# An antibody Fv against a Chloroflexota ABM domain

An arginine projected from a strand in the middle of the site, flanked by valine, histidine and tryptophans. It belonged to the target, an ABM domain-containing protein from a Chloroflexota bacterium. All structures and binding effects here were predicted by a model, and experiments might disagree.

Target: MTQPTAPVLLLTAWHLPRVRSMPRAFWLARRLDRDGRAAPGCVRMHRWISRRSVLLTSWWESRDAALAWRASSTFRELDERLRAIDGVEARVELRGGEDAES

Starting Fv: VH: QVQLVQSGAEVKKPGASVKVSCRASGYTFTNNPISWVRQAPGQGLEWMGWILIILGFADYSQKLQGRVTMTTDTSTNTVYMELRTLQSDDTAVYYCAREVFVKDGGGYGITLDVWGQGTTVTVSS VL: DVVMTQSPLSLPVTLGQPASISCRSSQSLVNSSGVDMLNWFQQGPGQSPRRLIYKASTRASGVPDRFSGSGSGTDFTLKISRVEAEDVGVYYCMQTRPNRFTFGGGTKVEIK

The predicted pose of the binder on its target:
């Protein structure tokens, strides 16, 4: 009687100080979305845009797959360029995978 | 004992909106996404979209983008699907279904394990 | 979007005889763990769909062993080894590989 396990949820968010910075952030996040969908172990990826925030929600088949994506040169390059926007606040949250018991 | 119980039948005129509810019980509501699927009379199943309940984020089929909104109320373990600008070809039975991530055996899959009873929406002029 | 094509559209079968339903996808459904992300559902007359098969070949709990799923990549088959009266209805394949799921057009199984 195996319970369904939860996939690993990786949340990455960039909050910008000004709306005028959103076009650059949107372009970079679009590239992250495209490349993340192709990354090994990606189950789902969605890009969410609010007034001054970009959020990438993604589901990964394992914690290792999510962490490998976070460590990839593609993610690190684009994240670095997003963080170079003056005053940006960035957050990363990883949920599930090892918590199948919850 | 996992259950999805949907609201009752609706009759609407073209141009109106409908909001169907789906109440979940028997599991931790935020652990699983919910998909919505519809079936026009005599037709096949059509996937409409899904909602990631823990975050309240939804994504929709390309066909329905702009006309559908899915929301949640975590205090009542309920998902809502609202379809706007109804037309006669939106006449269908609307189902909610629980999405599960299954990892039995040698790898993972995604499936729809529990379905609601369906809600008939009739759009007539 | 991934297109799922089922054949036949209608399948009249004699009780006790086998039935075979084909499902083809426009893209490979294999995920990174080597699993084909294909599901089969059964919908009896006036009923909600119920799950039969997931991961292409894994029977859901409570599904009789006369149902089996096979195939990989883009070509999949559902077999019923001996059709019983309760098996009448419409069978759908569904892929869950990309972000947006899609169903096949359905195969109506009827008793001759």
């Amino acid at each position: 009687m195996t319970q369904p396990t939860a996939p690993v949820l990786l949340l990455t968010a960039w909050h910008l100080p000004r709306v005028r910075s959103m076009p650059r952030a949107f372009w970079l996040a679009r590239r992250l979305d495209r490349d993340g969908r192709a990354a090994p172990g990606c189950v789902r990826m969605h890009r969410w845009i609010s007034r001054r925030s970009v959020l990438l929600t993604s589901w990964w088949e394992s914690r290792d797959a999510a962490l490998a994506w976070r460590a990839s040169s593609t993610f690190r390059e684009l994240d670095e360029r997003l963080r170079a926007i003056d005053g940006v606040e960035a957050r990363v949250e990883l949920r599930g995978g090892e918590d199948a018991e919850s | 004992q996992v259950q999805l119980v949907q609201s009752g039948a609706e009759v609407k005129k073209p141009g109106a909106s409908v909001k169907v509810s789906c109440r979940a019980s028997g599991y931790t509501f935020t652990n699983n996404p919910i998909s919505w699927v519809r079936q026009a009379p005599g037709q096949g199943l059509e996937w409409m979209g899904w909602i990631l309940i823990i975050l309240g984020f939804a994504d929709y089929s390309q066909k329905l983008q702009g006309r559908v909104t899915m929301t949640t109320d975590t205090s009542t373990n309920t998902v809502y699907m609202e379809l706007r600008t109804l037309q006669s070809d939106d006449t269908a039975v609307y189902y909610c279904a629980r999405e599960v991530f299954v990892k039995d055996g040698g790898g993972y899959g995604i499936t729809l394990d529990v379905w609601g009873q369906g809600t008939t929406v009739t759009v007539s002029s | 979007d991934v297109v799922m094509t089922q054949s036949p559209l209608s399948l009249p079968v004699t009780l006790g005889q086998p039935a075979s339903i084909s499902c083809r996808s426009s893209q490979s459904l294999v995920n990174s763990s080597g699993v084909d992300m294909l599901n089969w559902f059964q919908q009896g007359p006036g009923q909600s769909p119920r799950r039969l098969i997931y991961k292409a070949s894994t029977r859901a709990s409570g599904v009789p062993d006369r149902f089996s799923g096979s195939g990989s990549g883009t070509d999949f088959t559902l077999k019923i080894s001996r059709v019983e009266a309760e098996d009448v209805g419409v069978y759908y394949c569904m892929q869950t590989r990309p972000n947006r799921f899609t169903f096949g057009g359905g195969t109506k199984v009827e008793i001759k």

Binder residues carry H: (heavy chain) or L: (light chain), numbered sequentially along each chain; target residues have no prefix. Initially, that arginine, R44, formed a salt bridge with H:E99 and lay against H:W50 and L:F101. Each variant was built from, and compared with, the current lead.

## The strand face and the G41 loop

The first variant combined H:L55T, H:F57Y, H:D104M and L:N99D. H:L55 had touched L11, H:F57 had covered W48 and L55, and L:N99 had met H46 and hydrogen-bonded to the M45 backbone; H:D104 had no steady partner. These swaps undermined the predicted interaction. No reliable pose emerged, leaving the cause unresolved.

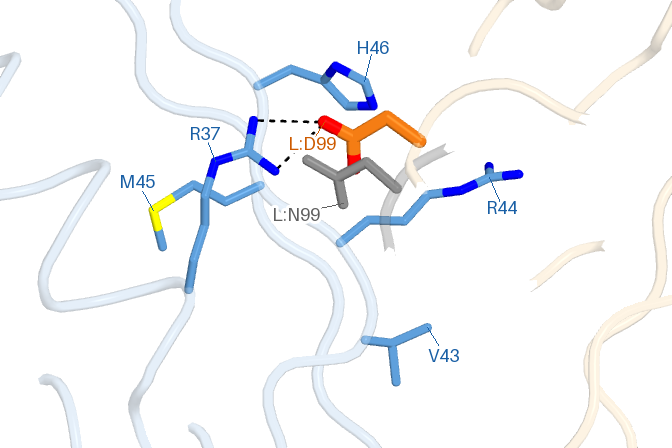
L:N99D near R44, M45 and H46, with the old side chain gray, the new orange and target residues blue. Here and below, any dashes link polar atoms that lie close in one sampled model; the text counts only contacts that most of the models share.

Next came H:L52I, H:K103R and L:S33N. The leucine had rested on W59, the lysine had grazed T5 and E61, and the serine had skimmed E61. The set was predicted to be strongly affinity-enhancing and became the current lead. H:I52 reached both W48 and W59, H:R103 formed a salt bridge with E61, and L:N33 hydrogen-bonded to the G41 and C42 backbone. Each could have helped, since exposed backbone suits an amide and tryptophans suit a greasy partner.

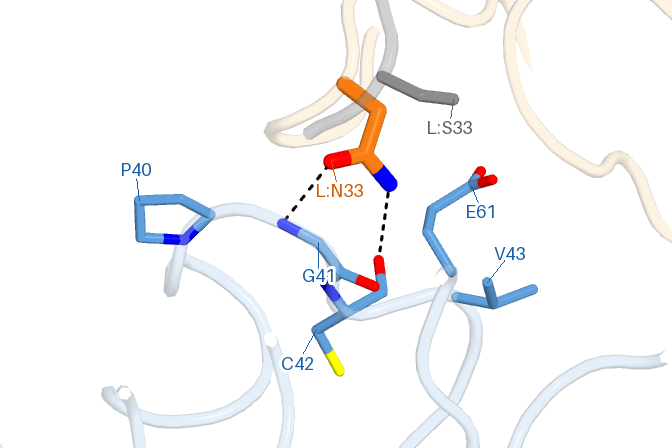
L:S33N beside G41, C42 and E61.

H:F57M and H:D59P replaced the ring over W48 and L55 and an aspartate hydrogen-bonded to H46. Estimated affinity was far below the lead's. Methionine kept the same neighbors, but proline could not supply the hydrogen bond and may have strained the binder's strand. The E61 salt bridge also disappeared.

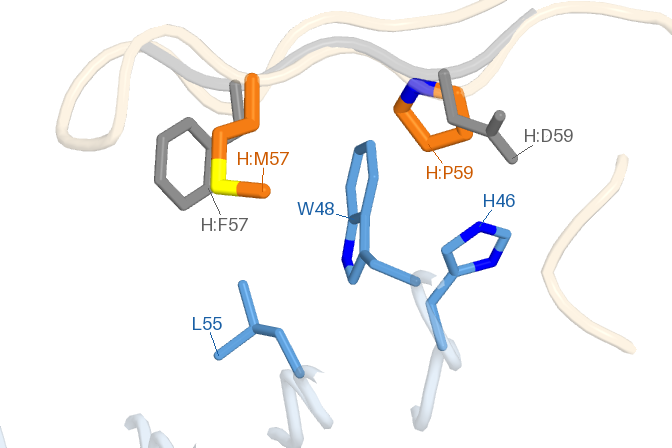
H:D59P and H:F57M against H46, W48 and L55.

H:I52K, H:L55F, L:S32L and L:N33R altered the contacts with the tryptophans and L11, along with backbone hydrogen bonds from L:S32 to A39 and L:N33 to G41 and C42. The modelled interaction was severely undermined, with no dependable pose. Placing lysine in a hydrophobic patch may have contributed.

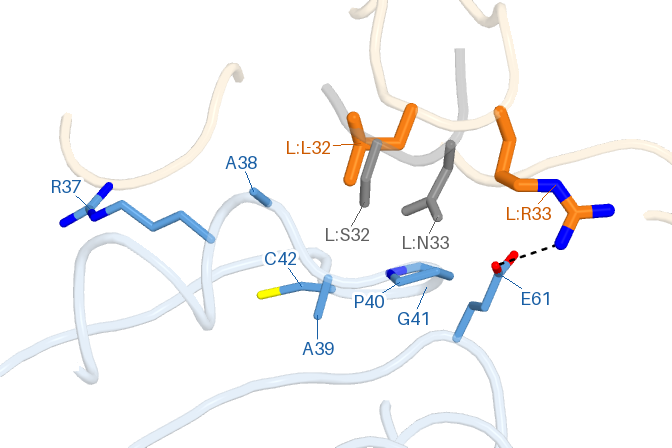
L:N33R and L:S32L near A38, A39, G41 and C42.

H:F57P and L:N33T removed the ring on W48 and the amide holding the G41 loop. The pair was predicted to be strongly affinity-reducing. The model could not place the binder; proline may have distorted CDR-H2, or threonine fallen short of the loop.

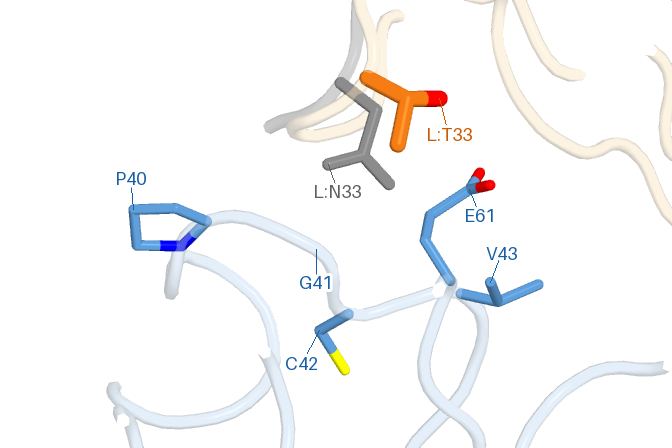
L:N33T near G41, C42 and E61.

## Around W59 and the N-terminal segment

H:I52W, H:F101L and L:N99Y changed the isoleucine on W48 and W59, the phenylalanine among P7, V43 and W59, and an asparagine then bonded to R37 beside H46. Estimated affinity fell far below the lead's. No convincing pose remained, perhaps because the added rings crowded the interface.

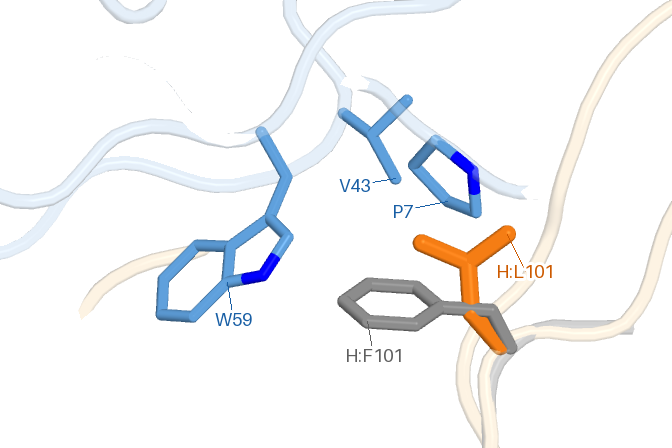
H:F101L near P7, V43 and W59.

H:I52E and H:L55A, at the tryptophans and L11, came with L:R97S and L:F101Y, where arginine had sat near the like-charged R37 and phenylalanine against R44. These swaps badly undermined the predicted interaction, and the pose became uncertain. Losing hydrophobic cover plausibly outweighed any relief of repulsion.

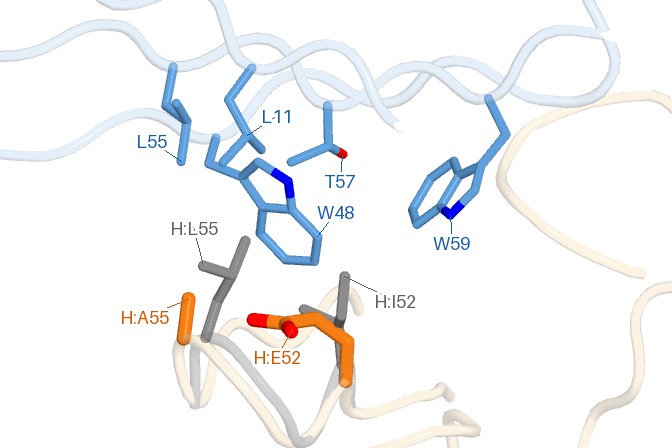
H:I52E and H:L55A near L11, W48 and W59.

H:F101T and H:Y108L removed two rings adjoining P7 and V43; the tyrosine had also hydrogen-bonded to the T5 and A6 backbone. The pair was predicted to be sharply affinity-reducing. Leucine retained V43 and E61, while threonine bonded to the T5 backbone but lost V43 and W59. Shrinking both probably left this surface poorly covered.

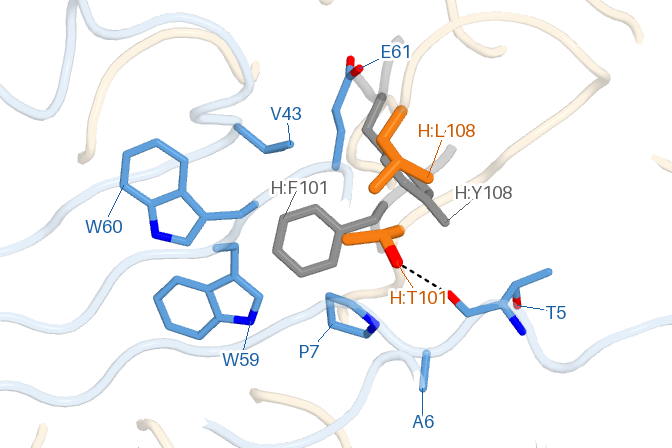
H:Y108L and H:F101T among P7, V43, W59 and E61.

H:F101Y revisited the ring on P7, V43 and W59, alongside H:V102L at a position without steady contacts. Estimated affinity was close to the lead's, which was retained. Tyrosine kept those neighbors and hydrogen-bonded to R44, while leucine found no partner. The new bond may merely have repaid the cost of stripping water from the hydroxyl.

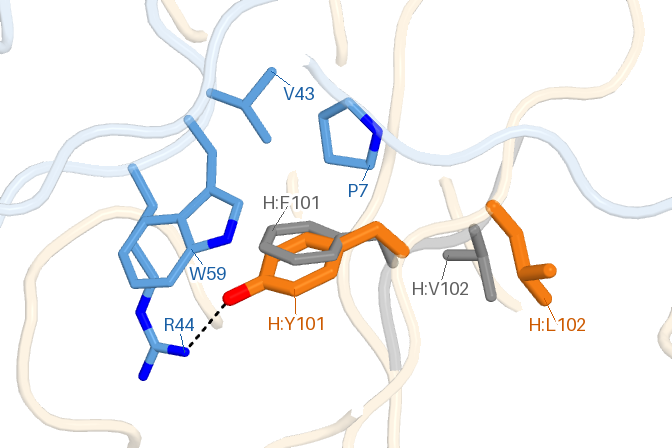
H:F101Y and H:V102L near V43, R44 and W59.

H:P33N and H:Y108V replaced a proline that brushed R44 and the tyrosine spanning T5 to P7, V43 and E61. Together they reinforced the predicted interaction and gave a new lead. Valine kept V43 and the main-chain bond to E61, while asparagine only grazed R44 and W59. H:R103 traded its salt bridge for a bond to the E61 backbone, and L:N33 and L:N99 gained bonds to E61 and R44. These shifts did not clearly explain the gain.

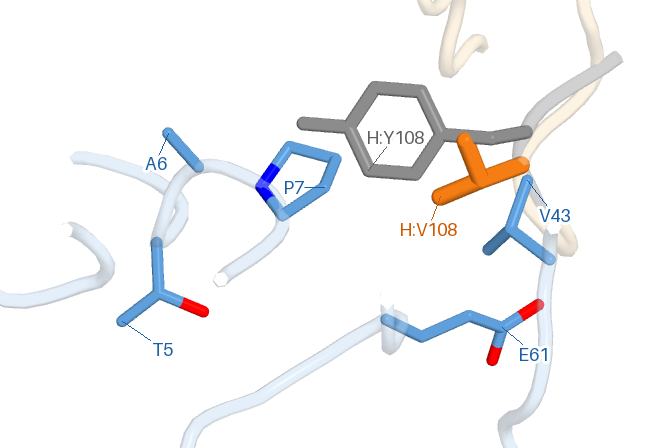
H:Y108V beside P7, V43 and E61.

## R44, H46 and W48

H:A58W, H:D59R and H:E99K replaced an alanine skimming W48, the aspartate against H46 and W48, and the glutamate paired with R44. The set was predicted to be strongly affinity-reducing, and no trustworthy pose was found. Lysine facing R44 would turn attraction into repulsion.

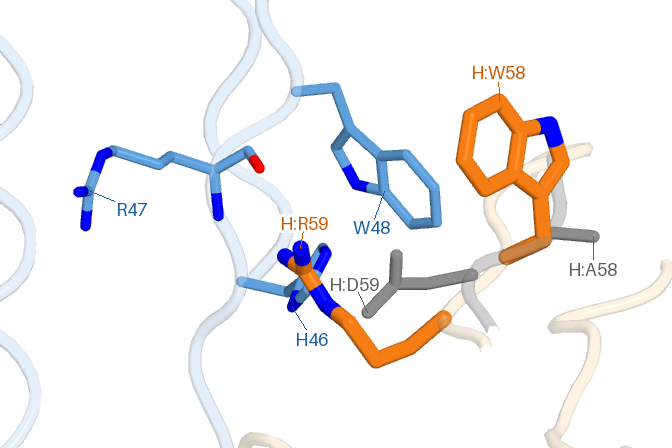
H:D59R and H:A58W near H46 and W48.

H:D59S and H:E99K changed those same acids, joined by L:S32R at A38 and A39 and L:M37Y, where methionine had brushed V43. Estimated affinity was far below the lead's, again without a settled pose. The shared charge reversal was a natural suspect, though never tested alone.

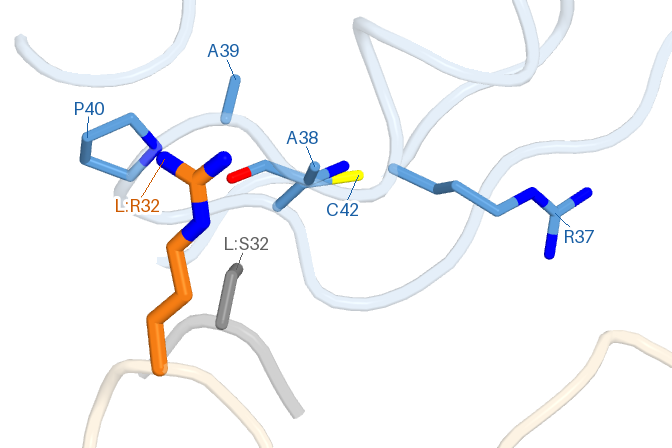
L:S32R near R37, A38 and A39.

H:I52Y, H:I54L and L:N99W altered contacts with W48, T57 and W59, with R95, and with R44 and H46, respectively. The modelled interaction was greatly undermined. Tyrosine kept its neighbors, leucine barely reached R95, and tryptophan lay against R37 and H46 without the asparagine's hydrogen bonds. Bulk apparently could not substitute for that polar fit.

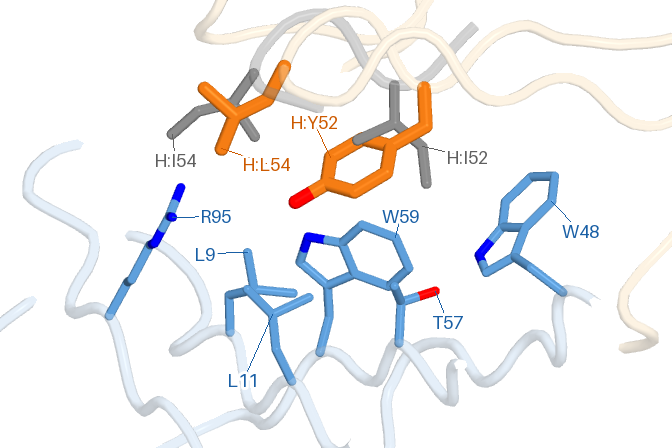
H:I52Y and H:I54L near W48, T57, W59 and R95.

## The rim, from P4 to R37

H:L55Y, H:F57I, H:V108W and L:S32L changed residues touching L11, W48 and L55, V43 and E61, and A38 and A39, respectively. They were predicted to be affinity-reducing. Tyrosine bonded to E93 and tryptophan spread over P4 to P7, but leucine lost the A39 bond. The pose shifted, drawing H:I52 and H:D59 off W48, which may have outweighed the additions.

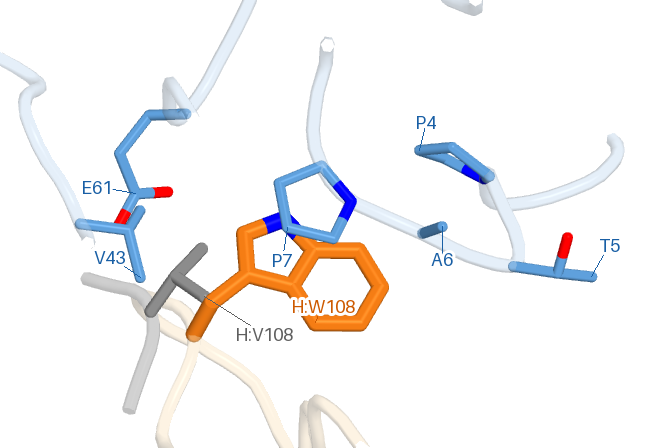
H:V108W against P4 to P7, V43 and E61.

H:G107A, H:I110V and L:S32T replaced a glycine skimming E61, an isoleucine against V43 and R44, and the serine bonded to A39. Estimated affinity was lower than the lead's. Alanine added little, valine scarcely reached V43, and threonine moved to P40. The binder shifted, loosening its hold on W48 and L11, which suggested a closely fitted interface.

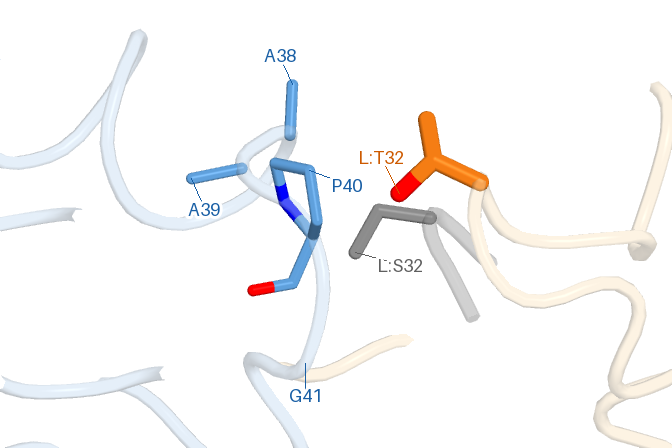
L:S32T beside A38, A39 and P40.

H:I110Y, L:P98Q and L:N99T changed that isoleucine on V43 and R44, a proline grazing R37, and the asparagine bonded to R44 and H46. These swaps weakened the predicted interaction. Tyrosine bonded to R44, glutamine to R37 and threonine to the M45 backbone. However, the H46 bond vanished and L:N33 lost much of its grip on the G41 loop, possibly the greater cost.

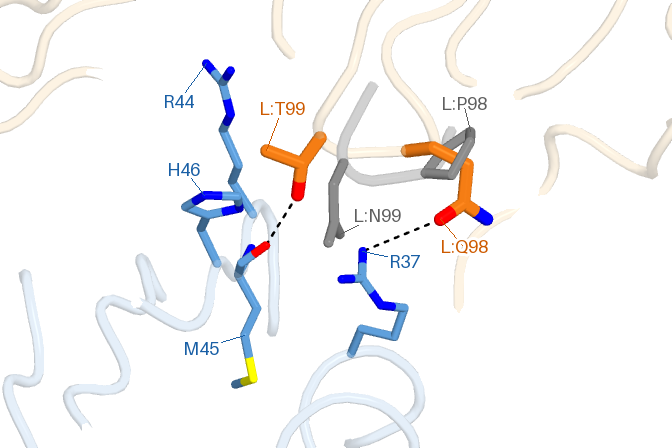
L:N99T and L:P98Q near R37, R44, M45 and H46.

H:F57L, H:V108Y, L:T58N and L:P98E replaced the ring on W48 and L55, the valine on V43 and E61, a threonine without steady contacts, and the proline near R37. The set was predicted to be affinity-enhancing and became the lead. Leucine kept W48, the restored tyrosine regained A6 and P7, and asparagine remained unengaged. Glutamate formed a salt bridge with R37, an appealing explanation, though no swap was isolated.

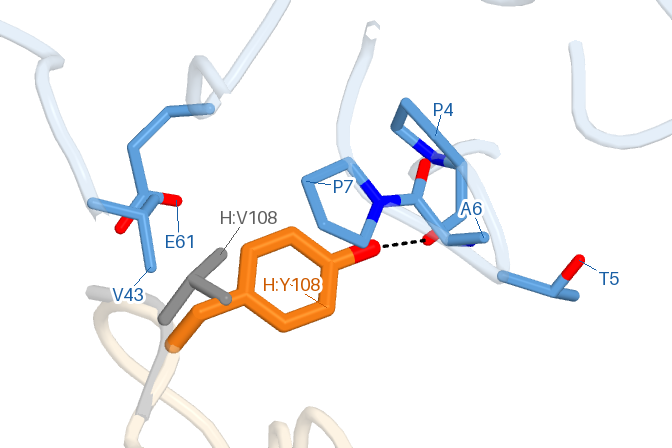
H:V108Y against A6, P7, V43 and E61.

## The whole interface

That variant was the best overall, with a confidently modelled interface and predicted binding far better than the start's. It carried H:P33N, H:L52I, H:F57L, H:K103R, L:S33N, L:T58N and L:P98E.

Final Fv: VH: QVQLVQSGAEVKKPGASVKVSCRASGYTFTNNNISWVRQAPGQGLEWMGWIIIILGLADYSQKLQGRVTMTTDTSTNTVYMELRTLQSDDTAVYYCAREVFVRDGGGYGITLDVWGQGTTVTVSS VL: DVVMTQSPLSLPVTLGQPASISCRSSQSLVNSNGVDMLNWFQQGPGQSPRRLIYKASNRASGVPDRFSGSGSGTDFTLKISRVEAEDVGVYYCMQTRENRFTFGGGTKVEIK

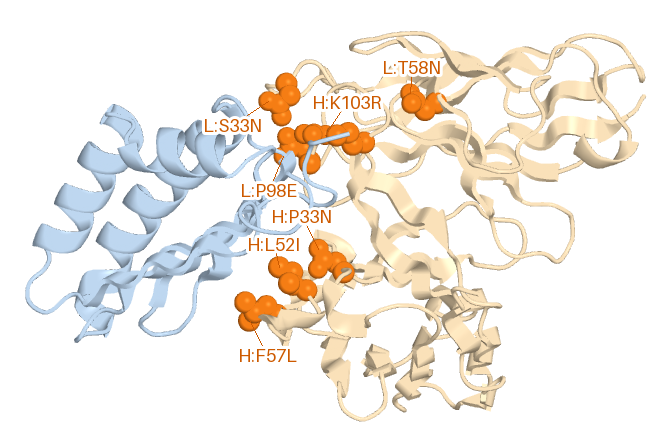
The final complex, with the target pale blue, the binder pale orange and side chains changed from the start as orange spheres.

The predictions favored acids facing the target's arginines, H:E99 at R44 and L:E98 at R37, with H:R103 near E61. They favored H:W50 and aliphatic residues at H:52, H:55 and H:57 over the W48, W59 and L11 patch. Around V43 they favored phenylalanine or tyrosine at H:101 and isoleucine at H:110, while both tyrosine and valine served at H:108. Compact polar residues suited the rest: H:D59 and L:N99 at H46, and L:S32 and L:N33 along the A39 to C42 backbone.

Although the swaps always came in groups, the predictions argued against lysine opposite R44, charges or large rings at H:52, proline at H:57 or H:59, and bulky replacements for those small hydrogen-bonding residues.